Side-chain edits in a minibinder against a mycobacterial monooxygenase

The surface covered by the binder on its target, an antibiotic biosynthesis monooxygenase from Mycobacterium, was a largely nonpolar stretch of proline, alanine and leucine, flanked by lysines. The binder was a helical protein of 63 residues. All structures and outcomes described here were computed, and none was measured at the bench.

Target sequence: MTVTVTLELRFKPEEVAAGRELMGRTLEVTRAFEGNVRTYTLVDADDEAHWLIYEIWESVEADDAYRAFRAGEGKVTQLPPLLAAPPVKTRYVDSDI

Starting binder sequence: SGFFKNLTDEDVAYTVMINRGWYRDAGLTRAEARTRLEHYADFETIPLSEAEIERLLDMIEAN

Predicted complex (target, then binder):
């Protein structure tokens, strides 16, 4: 069963350009990761520093494997210093409606 | 330190530093700071007990 994960990012205003470059490289790996169905990079129309990464994974197991990779060998240590707040991650399952 | 089950001393220092930067200047209540710390821990996949969370919050709030 597919799952959807949103990752809300709030960059420091002065770090948006650096954040854009870092996320470009980071999400290349995400999109190539086994079980990633689709990943969208969304930017708040009223605030260029406020982003939503919208990820669709084939299963909970695929998402879990990706998160484990990012907790270990794939850790993006450069990301937290660019942020004005910690990322907010939420995982959703499909509704019957 | 031996208090934290899943963090080295270096991990603890980093966690305190990065979380201080996120909310000291924002004027957050302790409850709001806890929410941000929990978001950080979830993002980093760091399992923390309630006691560990309280200890980190005390360290983050200390001058």
């Amino acid at each position: 069963m597919t799952v959807t994960v949103t990752l809300e990012l709030r960059f420091k205003p002065e770090e948006v350009a650096a954040g854009r470059e870092l996320m470009g490289r980071t999400l290349e790996v995400t999109r190539a990761f086994e079980g990633n169905v689709r990943t969208y990079t969304l930017v708040d129309a009223d605030d260029e520093a406020h982003w939503l990464i919208y990820e669709i994974w084939e299963s909970v197991e695929a998402d879990d494997a990706y998160r484990a990779f990012r907790a270990g060998e794939g850790k993006v240590t450069q990301l937290p210093p660019l942020l004005a707040a910690p990322p907010v991650k939420t995982r959703y399952v499909d509704s019957d409606i | 330190s031996g208090f934290f089950k899943n963090l080295t001393d270096e991990d603890v220092a980093y966690t305190v530093m990065i979380n201080r930067g996120w909310y000291r200047d924002a004027g957050l209540t302790r409850a709001e700071a806890r929410t941000r710390l929990e978001h950080y821990a979830d993002f980093e996949t760091i399992p923390l007990s309630e006691a560990e969370i309280e200890r980190l919050l005390d360290m983050i709030e200390a001058n």

From the binder's first helix, Ile18 and Trp22 lay along the target between Pro80 and Pro86. From the second, Arg36, His39 and Phe43 covered the stretch from Ala85 to Val88, with Phe43 also reaching Leu7 and Leu79, while Asp42 and Glu44 paired with the lysines. Each mutant was made from the running best, initially this design, and compared with it.

The mutant D42S+E44D was predicted to bind far more weakly. Binder Asp42 and Glu44 had formed salt bridges with target Lys89 and Lys75. Serine removed one charge and aspartate shortened the reach of the other, so both pairings may have suffered, although the mutant could not be placed reliably enough to tell.

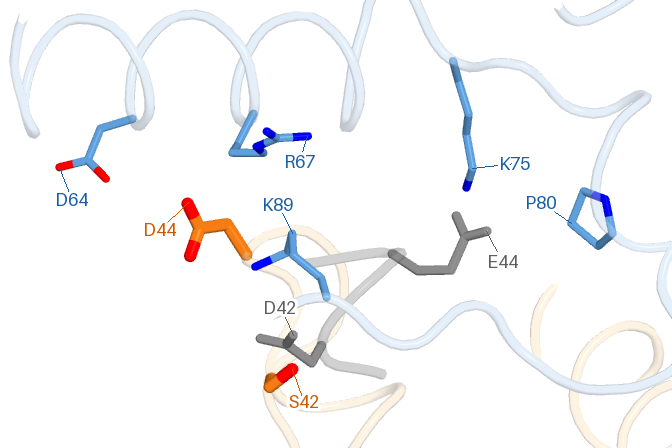
D42S+E44D laid onto the earlier design's pose near target Lys75 and Lys89, with old side chains in gray, new ones in orange and target residues in blue. Dashes in these pictures mark polar contacts in a single prediction; the text goes by what most predictions agree on, which may be fewer bonds.

Predicted binding was also greatly reduced by E44D+T45S, and no dependable complex emerged. Besides shortening the acid facing target Lys75, the pair took a methyl group from binder Thr45, a loop residue that had rested on target Ala71. Even chemically conservative edits could therefore be costly together.

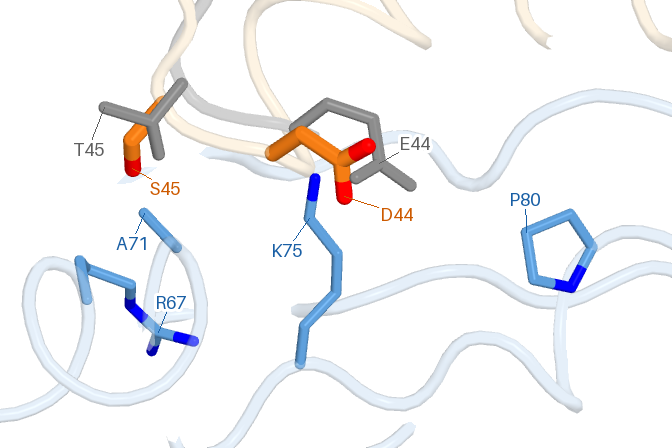
E44D+T45S, with target Arg67, Ala71, Lys75 and Pro80.

D42S+F43Y came out far behind in the prediction. Binder Phe43 had sat among target Leu7, Leu79 and Pro87, nonpolar neighbours that would offer little to a tyrosine hydroxyl. Serine also removed the charge that had paired with target Lys89, and with the mutant's position uncertain, either explanation remained possible.

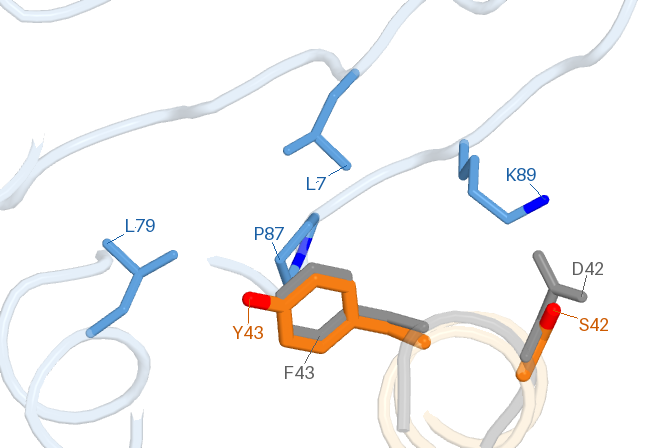
D42S+F43Y, with target Leu7, Leu79, Pro87 and Lys89.

H39Q+T45S was predicted to bind more tightly and became the running best. Binder His39 had touched target Pro86 and Val88, whereas glutamine kept only Pro86, and Ser45 merely grazed Arg67 and Ala71. Elsewhere, binder Tyr14 gained a hydrogen bond to the backbone of target Thr77, and Tyr40 met Pro80 as Trp22 lost it. The benefit may thus have come from a small resettling of the binder, since neither edited side chain packed more extensively.

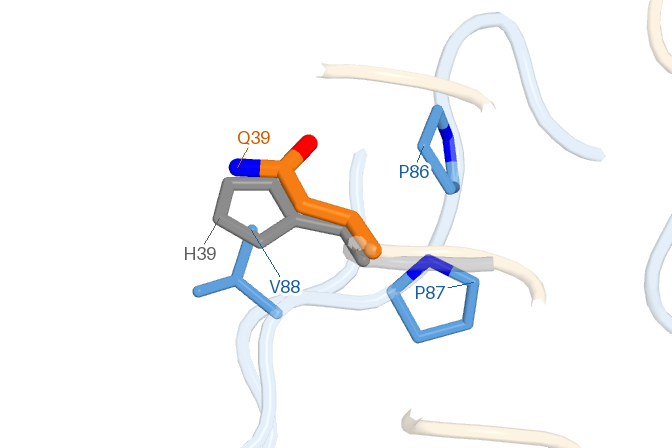
H39Q, with target Pro86, Pro87 and Val88.

With R36E+E44D, predicted binding fell sharply and the binder found no convincing position. Binder Arg36 had lain across target Ala85 and Pro86 and hydrogen-bonded to the backbone of Ala84. Glutamate could not donate that bond and offered less hydrocarbon for packing, but the shortened acid at position 44 may also have contributed.

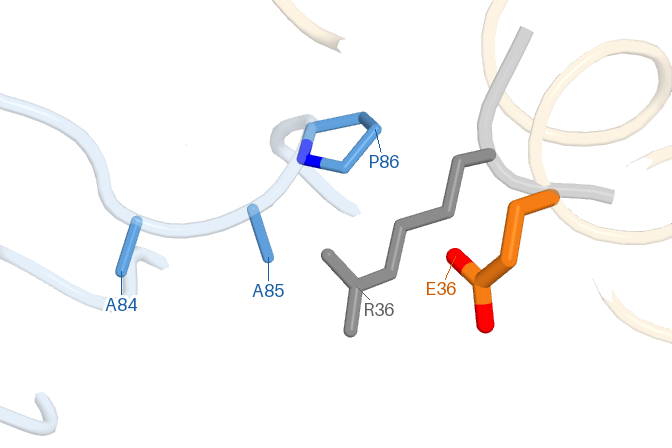
R36E, with target Ala84, Ala85 and Pro86.

I18S+Y40F was predicted to bind much more weakly. Binder Ile18 had covered target Pro80 and Pro81, with Tyr40 also against Pro80. Small, polar serine would be a poor cover for proline rings, whereas phenylalanine kept the aromatic ring at position 40. This made I18S the likelier cause, though no reliable complex was available to check.

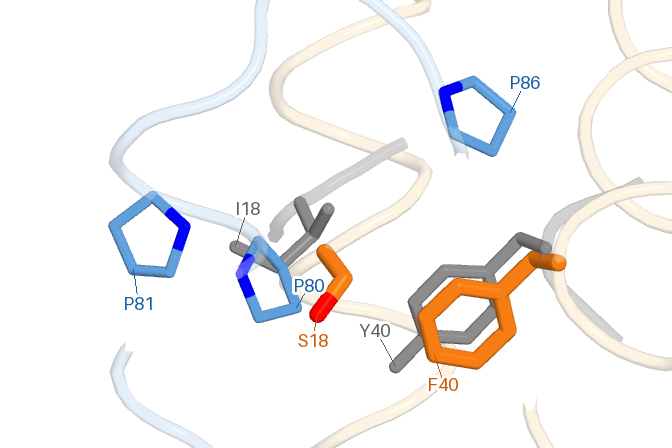
I18S+Y40F, with target Pro80, Pro81 and Pro86.

Q39K+F43H fell far behind in the prediction, with its placement unresolved. Lysine put a positive charge where binder Gln39 had touched target Pro86, and histidine put a smaller, polar ring where Phe43 had met Leu7, Leu79 and Pro87. Both edits plausibly made the binder a poorer match for nonpolar surface.

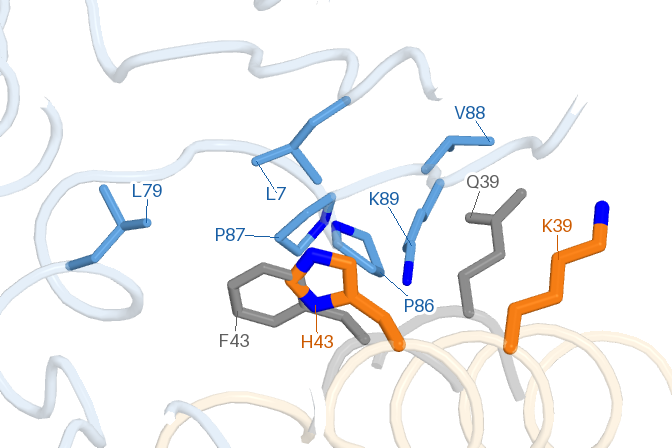
Q39K+F43H, with target Leu7, Leu79, Pro86 and Pro87.

For F43Q+E44D, predicted binding was again strongly reduced. A flexible amide replaced the binder's ring against target Leu7, Leu79 and Pro87, and the neighbouring acid was shortened. No credible binding arrangement remained, which was consistent with a need for nonpolar bulk at position 43 without isolating it.

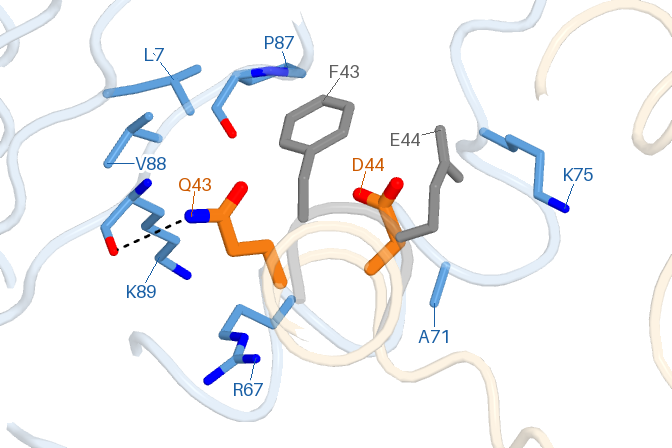
F43Q+E44D, with target Leu7, Lys75, Pro87 and Lys89.

R36W+A51E improved predicted binding, and both edits were carried forward. Binder Trp36 gave up the arginine's hydrogen bond to target Ala84 but kept the packing on Ala85 and Pro86, where a broad indole ring may have been the better fit. That bond was evidently dispensable, so the earlier glutamate, if it did harm, more likely did so through its charge or poor packing. Position 51, in the binder's third helix, had no lasting target contact as either residue, although an indirect contribution could not be excluded.

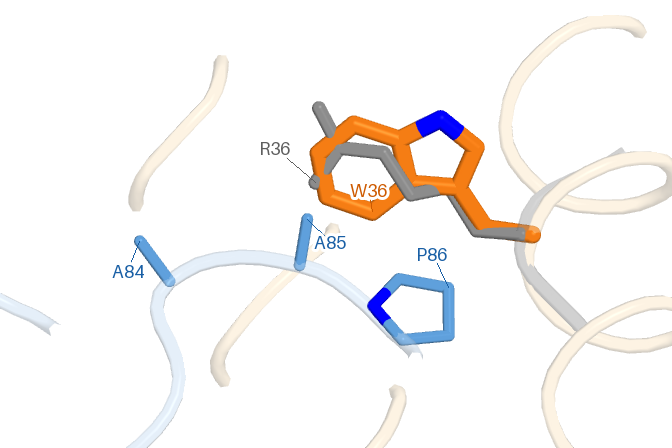
R36W, with target Ala84, Ala85 and Pro86.

I18L+E44D was predicted to bind more weakly. Binder Leu18 still lay on target Pro80 and Pro81, and Asp44 formed a salt bridge with Lys75, whereas Glu44 by this stage only brushed Ala71, Lys75 and Pro80. The contacts did not explain the loss. They did show that aspartate could reach Lys75, so short reach was an incomplete account of the earlier E44D mutants.

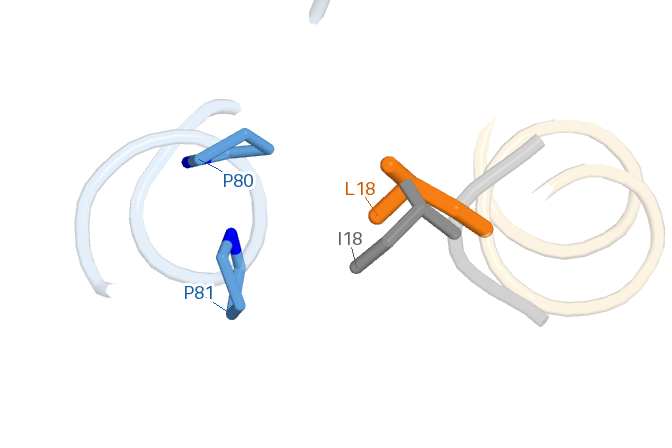
I18L, with target Pro80 and Pro81.

A large drop in predicted binding followed F43S+E44F, which could not be positioned with any certainty. Serine would leave target Leu7, Leu79 and Pro87 largely uncovered. Adding a ring at binder position 44 did not compensate, presumably because adjacent helical residues point in different directions and this one faced toward target Lys75.

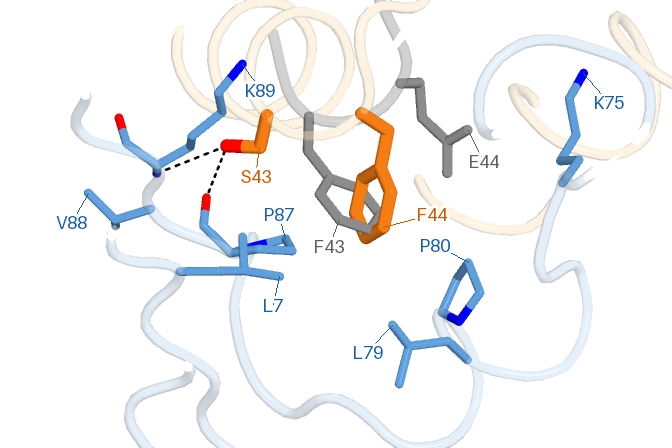
F43S+E44F, with target Leu7, Leu79, Pro87 and Lys75.

D42E+F43N ended far behind in the prediction and yielded no trustworthy complex. Binder Asp42 was by now only in marginal contact with target Lys89, and glutamate preserved its charge. The more drastic change, and the more probable cause, was the exchange of Phe43 for a small amide beside target Leu7, Leu79 and Pro87.

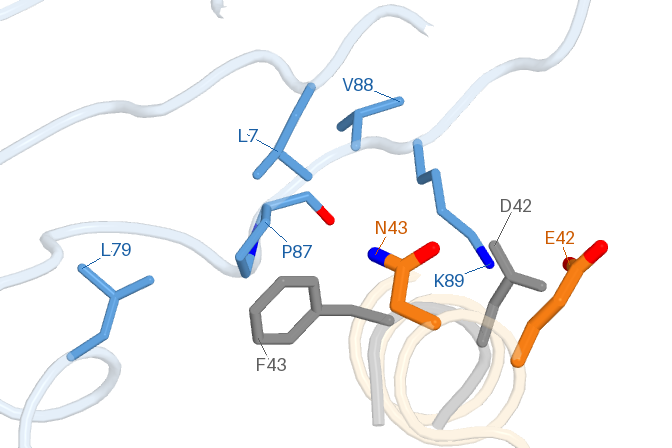
D42E+F43N laid onto the earlier design's pose, with target Leu7, Leu79, Pro87 and Lys89.

Y14T+F43I was predicted to bind far more weakly, and its placement was doubtful. Isoleucine kept binder position 43 nonpolar, but its branched shape may not have reached target Leu7 and Pro87 as the flat ring had. Threonine, meanwhile, was probably too short to reproduce the hydrogen bond from binder Tyr14 to target Thr77.

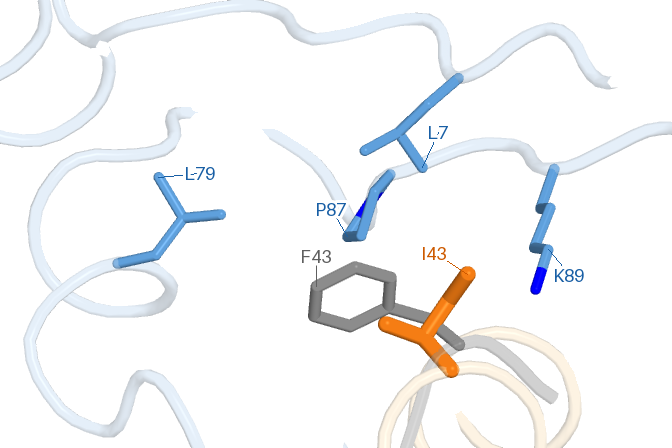
F43I, with target Leu7, Leu79, Pro87 and Lys89.

Predicted binding was much reduced with F43M+E44T, which also lacked a well-defined position. Methionine offered a flexible nonpolar chain in place of the binder's ring, while threonine removed an acid that only skimmed the target. Since Glu44 made so little contact, the result suggested that hydrophobicity alone was insufficient against target Leu7, Leu79 and Pro87.

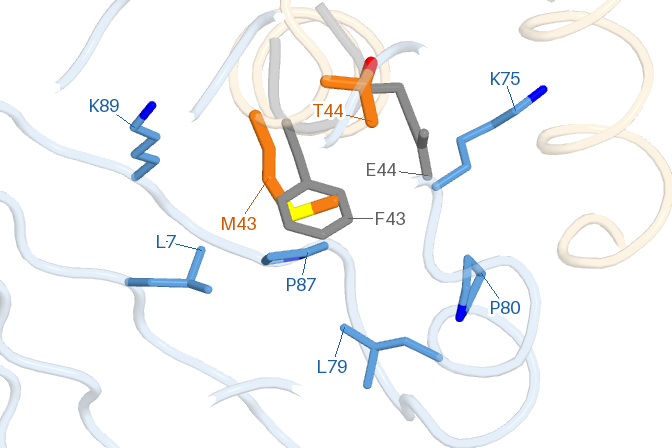
F43M+E44T, with target Leu7, Leu79, Pro87 and Lys75.

W22M+S45Y came out behind by a wide margin in the prediction. Binder Trp22 had spread over target Pro80, Ala84, Ala85 and Pro86 and hydrogen-bonded to the backbone of Leu83. Methionine could supply neither the broad face nor the indole's donor group. Tyrosine might also have crowded target Arg67 and Ala71, but the modelled complex was too uncertain to judge.

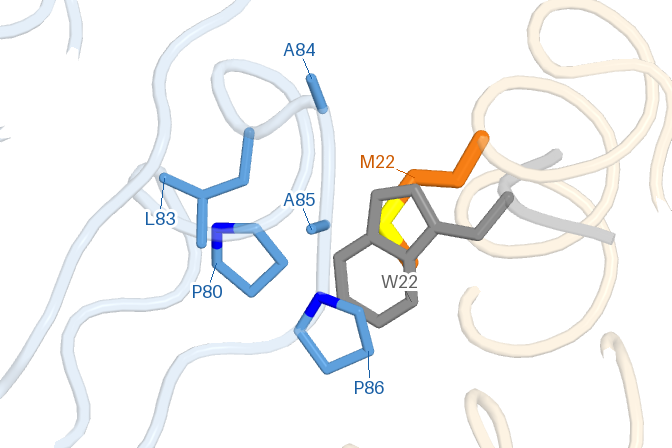
W22M, with target Pro80, Leu83, Ala84, Ala85 and Pro86.

Y14F+D42N was predicted to bind more tightly and took over as the running best. Without its hydroxyl, binder residue 14 exchanged the hydrogen bond to target Thr77 for packing on Pro80. This suggested that the earlier threonine, if harmful, had lacked the ring more than the bond. Where Asp42 had hardly met target Lys89, Asn42 made hydrogen bonds involving its own backbone and the lysine's, and binder Asp11 gained a salt bridge with target Lys75. Either edit, or both, could have produced the gain.

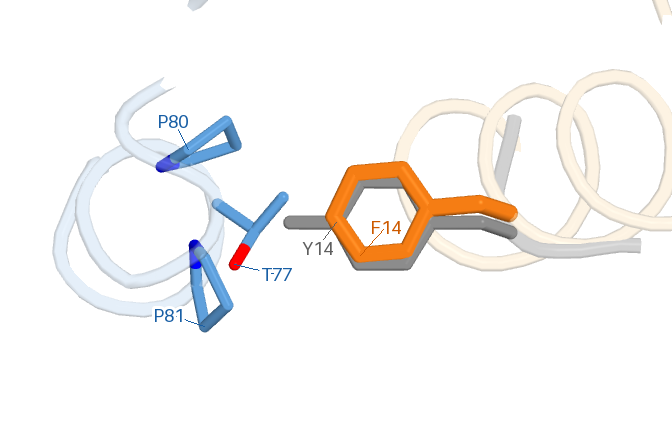
Y14F, with target Thr77, Pro80 and Pro81.

F43Y+E44D greatly reduced predicted binding. Binder Phe43 had packed against target Leu7 and Pro87, but Tyr43 left both and only grazed Arg67, Lys89 and Arg91. Asp44 paired with Lys89, away from the glutamate's light contacts around Lys75, and binder Trp22 gained packing on target Pro80 and Leu83. The binder had apparently shifted, perhaps because the hydroxyl was poorly accommodated in the nonpolar site, and the new contacts did not make up for it.

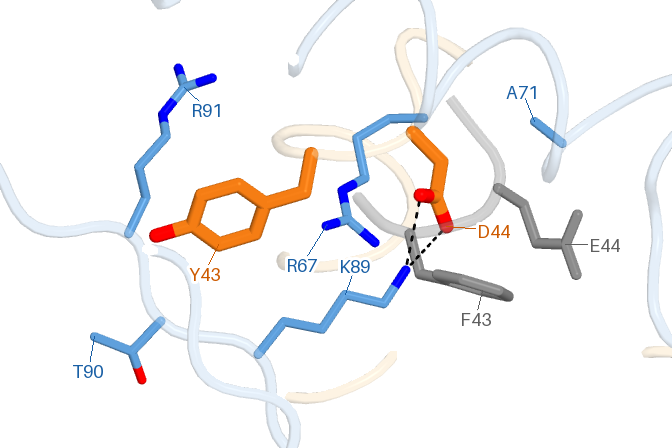
F43Y+E44D with the old binder laid onto the new pose, near target Arg67, Lys89 and Arg91.

The best design overall carried Y14F+R36W+H39Q+D42N+T45S+A51E. It was predicted to bind far more tightly than the starting design, and its interface was modelled with confidence.

Final binder sequence: SGFFKNLTDEDVAFTVMINRGWYRDAGLTRAEARTWLEQYANFESIPLSEEEIERLLDMIEAN

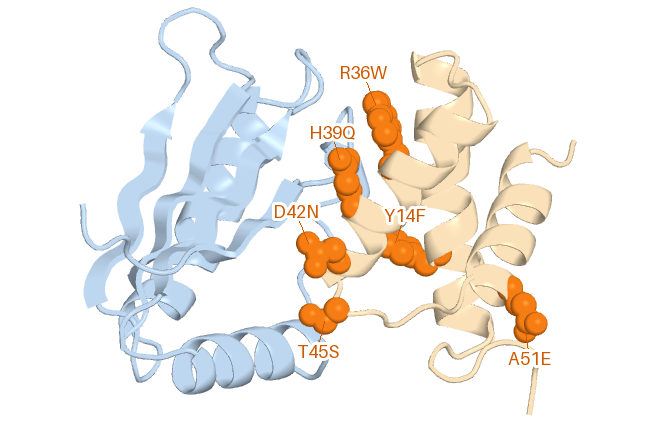
The whole final complex, with the target in pale blue, the binder in pale orange and side chains that differ from the start as orange spheres.

The predictions favored a binder that covered the target's prolines and alanines with large, mostly aromatic side chains. Binder Phe14, Ile18 and Tyr40 gathered on target Pro80, with Ile18 extending to Pro81. Trp22 and Trp36 lay over Ala85 and Pro86, with Trp22 also bonding to the backbone of Leu83, and Phe43 sat against Leu7 and Pro87. Around this core, the favored binder residues were neutral Gln39 at target Pro86, Asn42 hydrogen-bonding with Lys89, and acidic Asp11 paired with Lys75.

The predictions argued most consistently against replacing binder Phe43, whether with a polar, an aliphatic or another aromatic residue. They also disfavored every mutant that altered Glu44, despite its light contact, as well as those that replaced Ile18 or Trp22 or put an acid at position 36. Because all edits came in pairs, these preferences were inferred from combinations, and none was established for a single residue alone.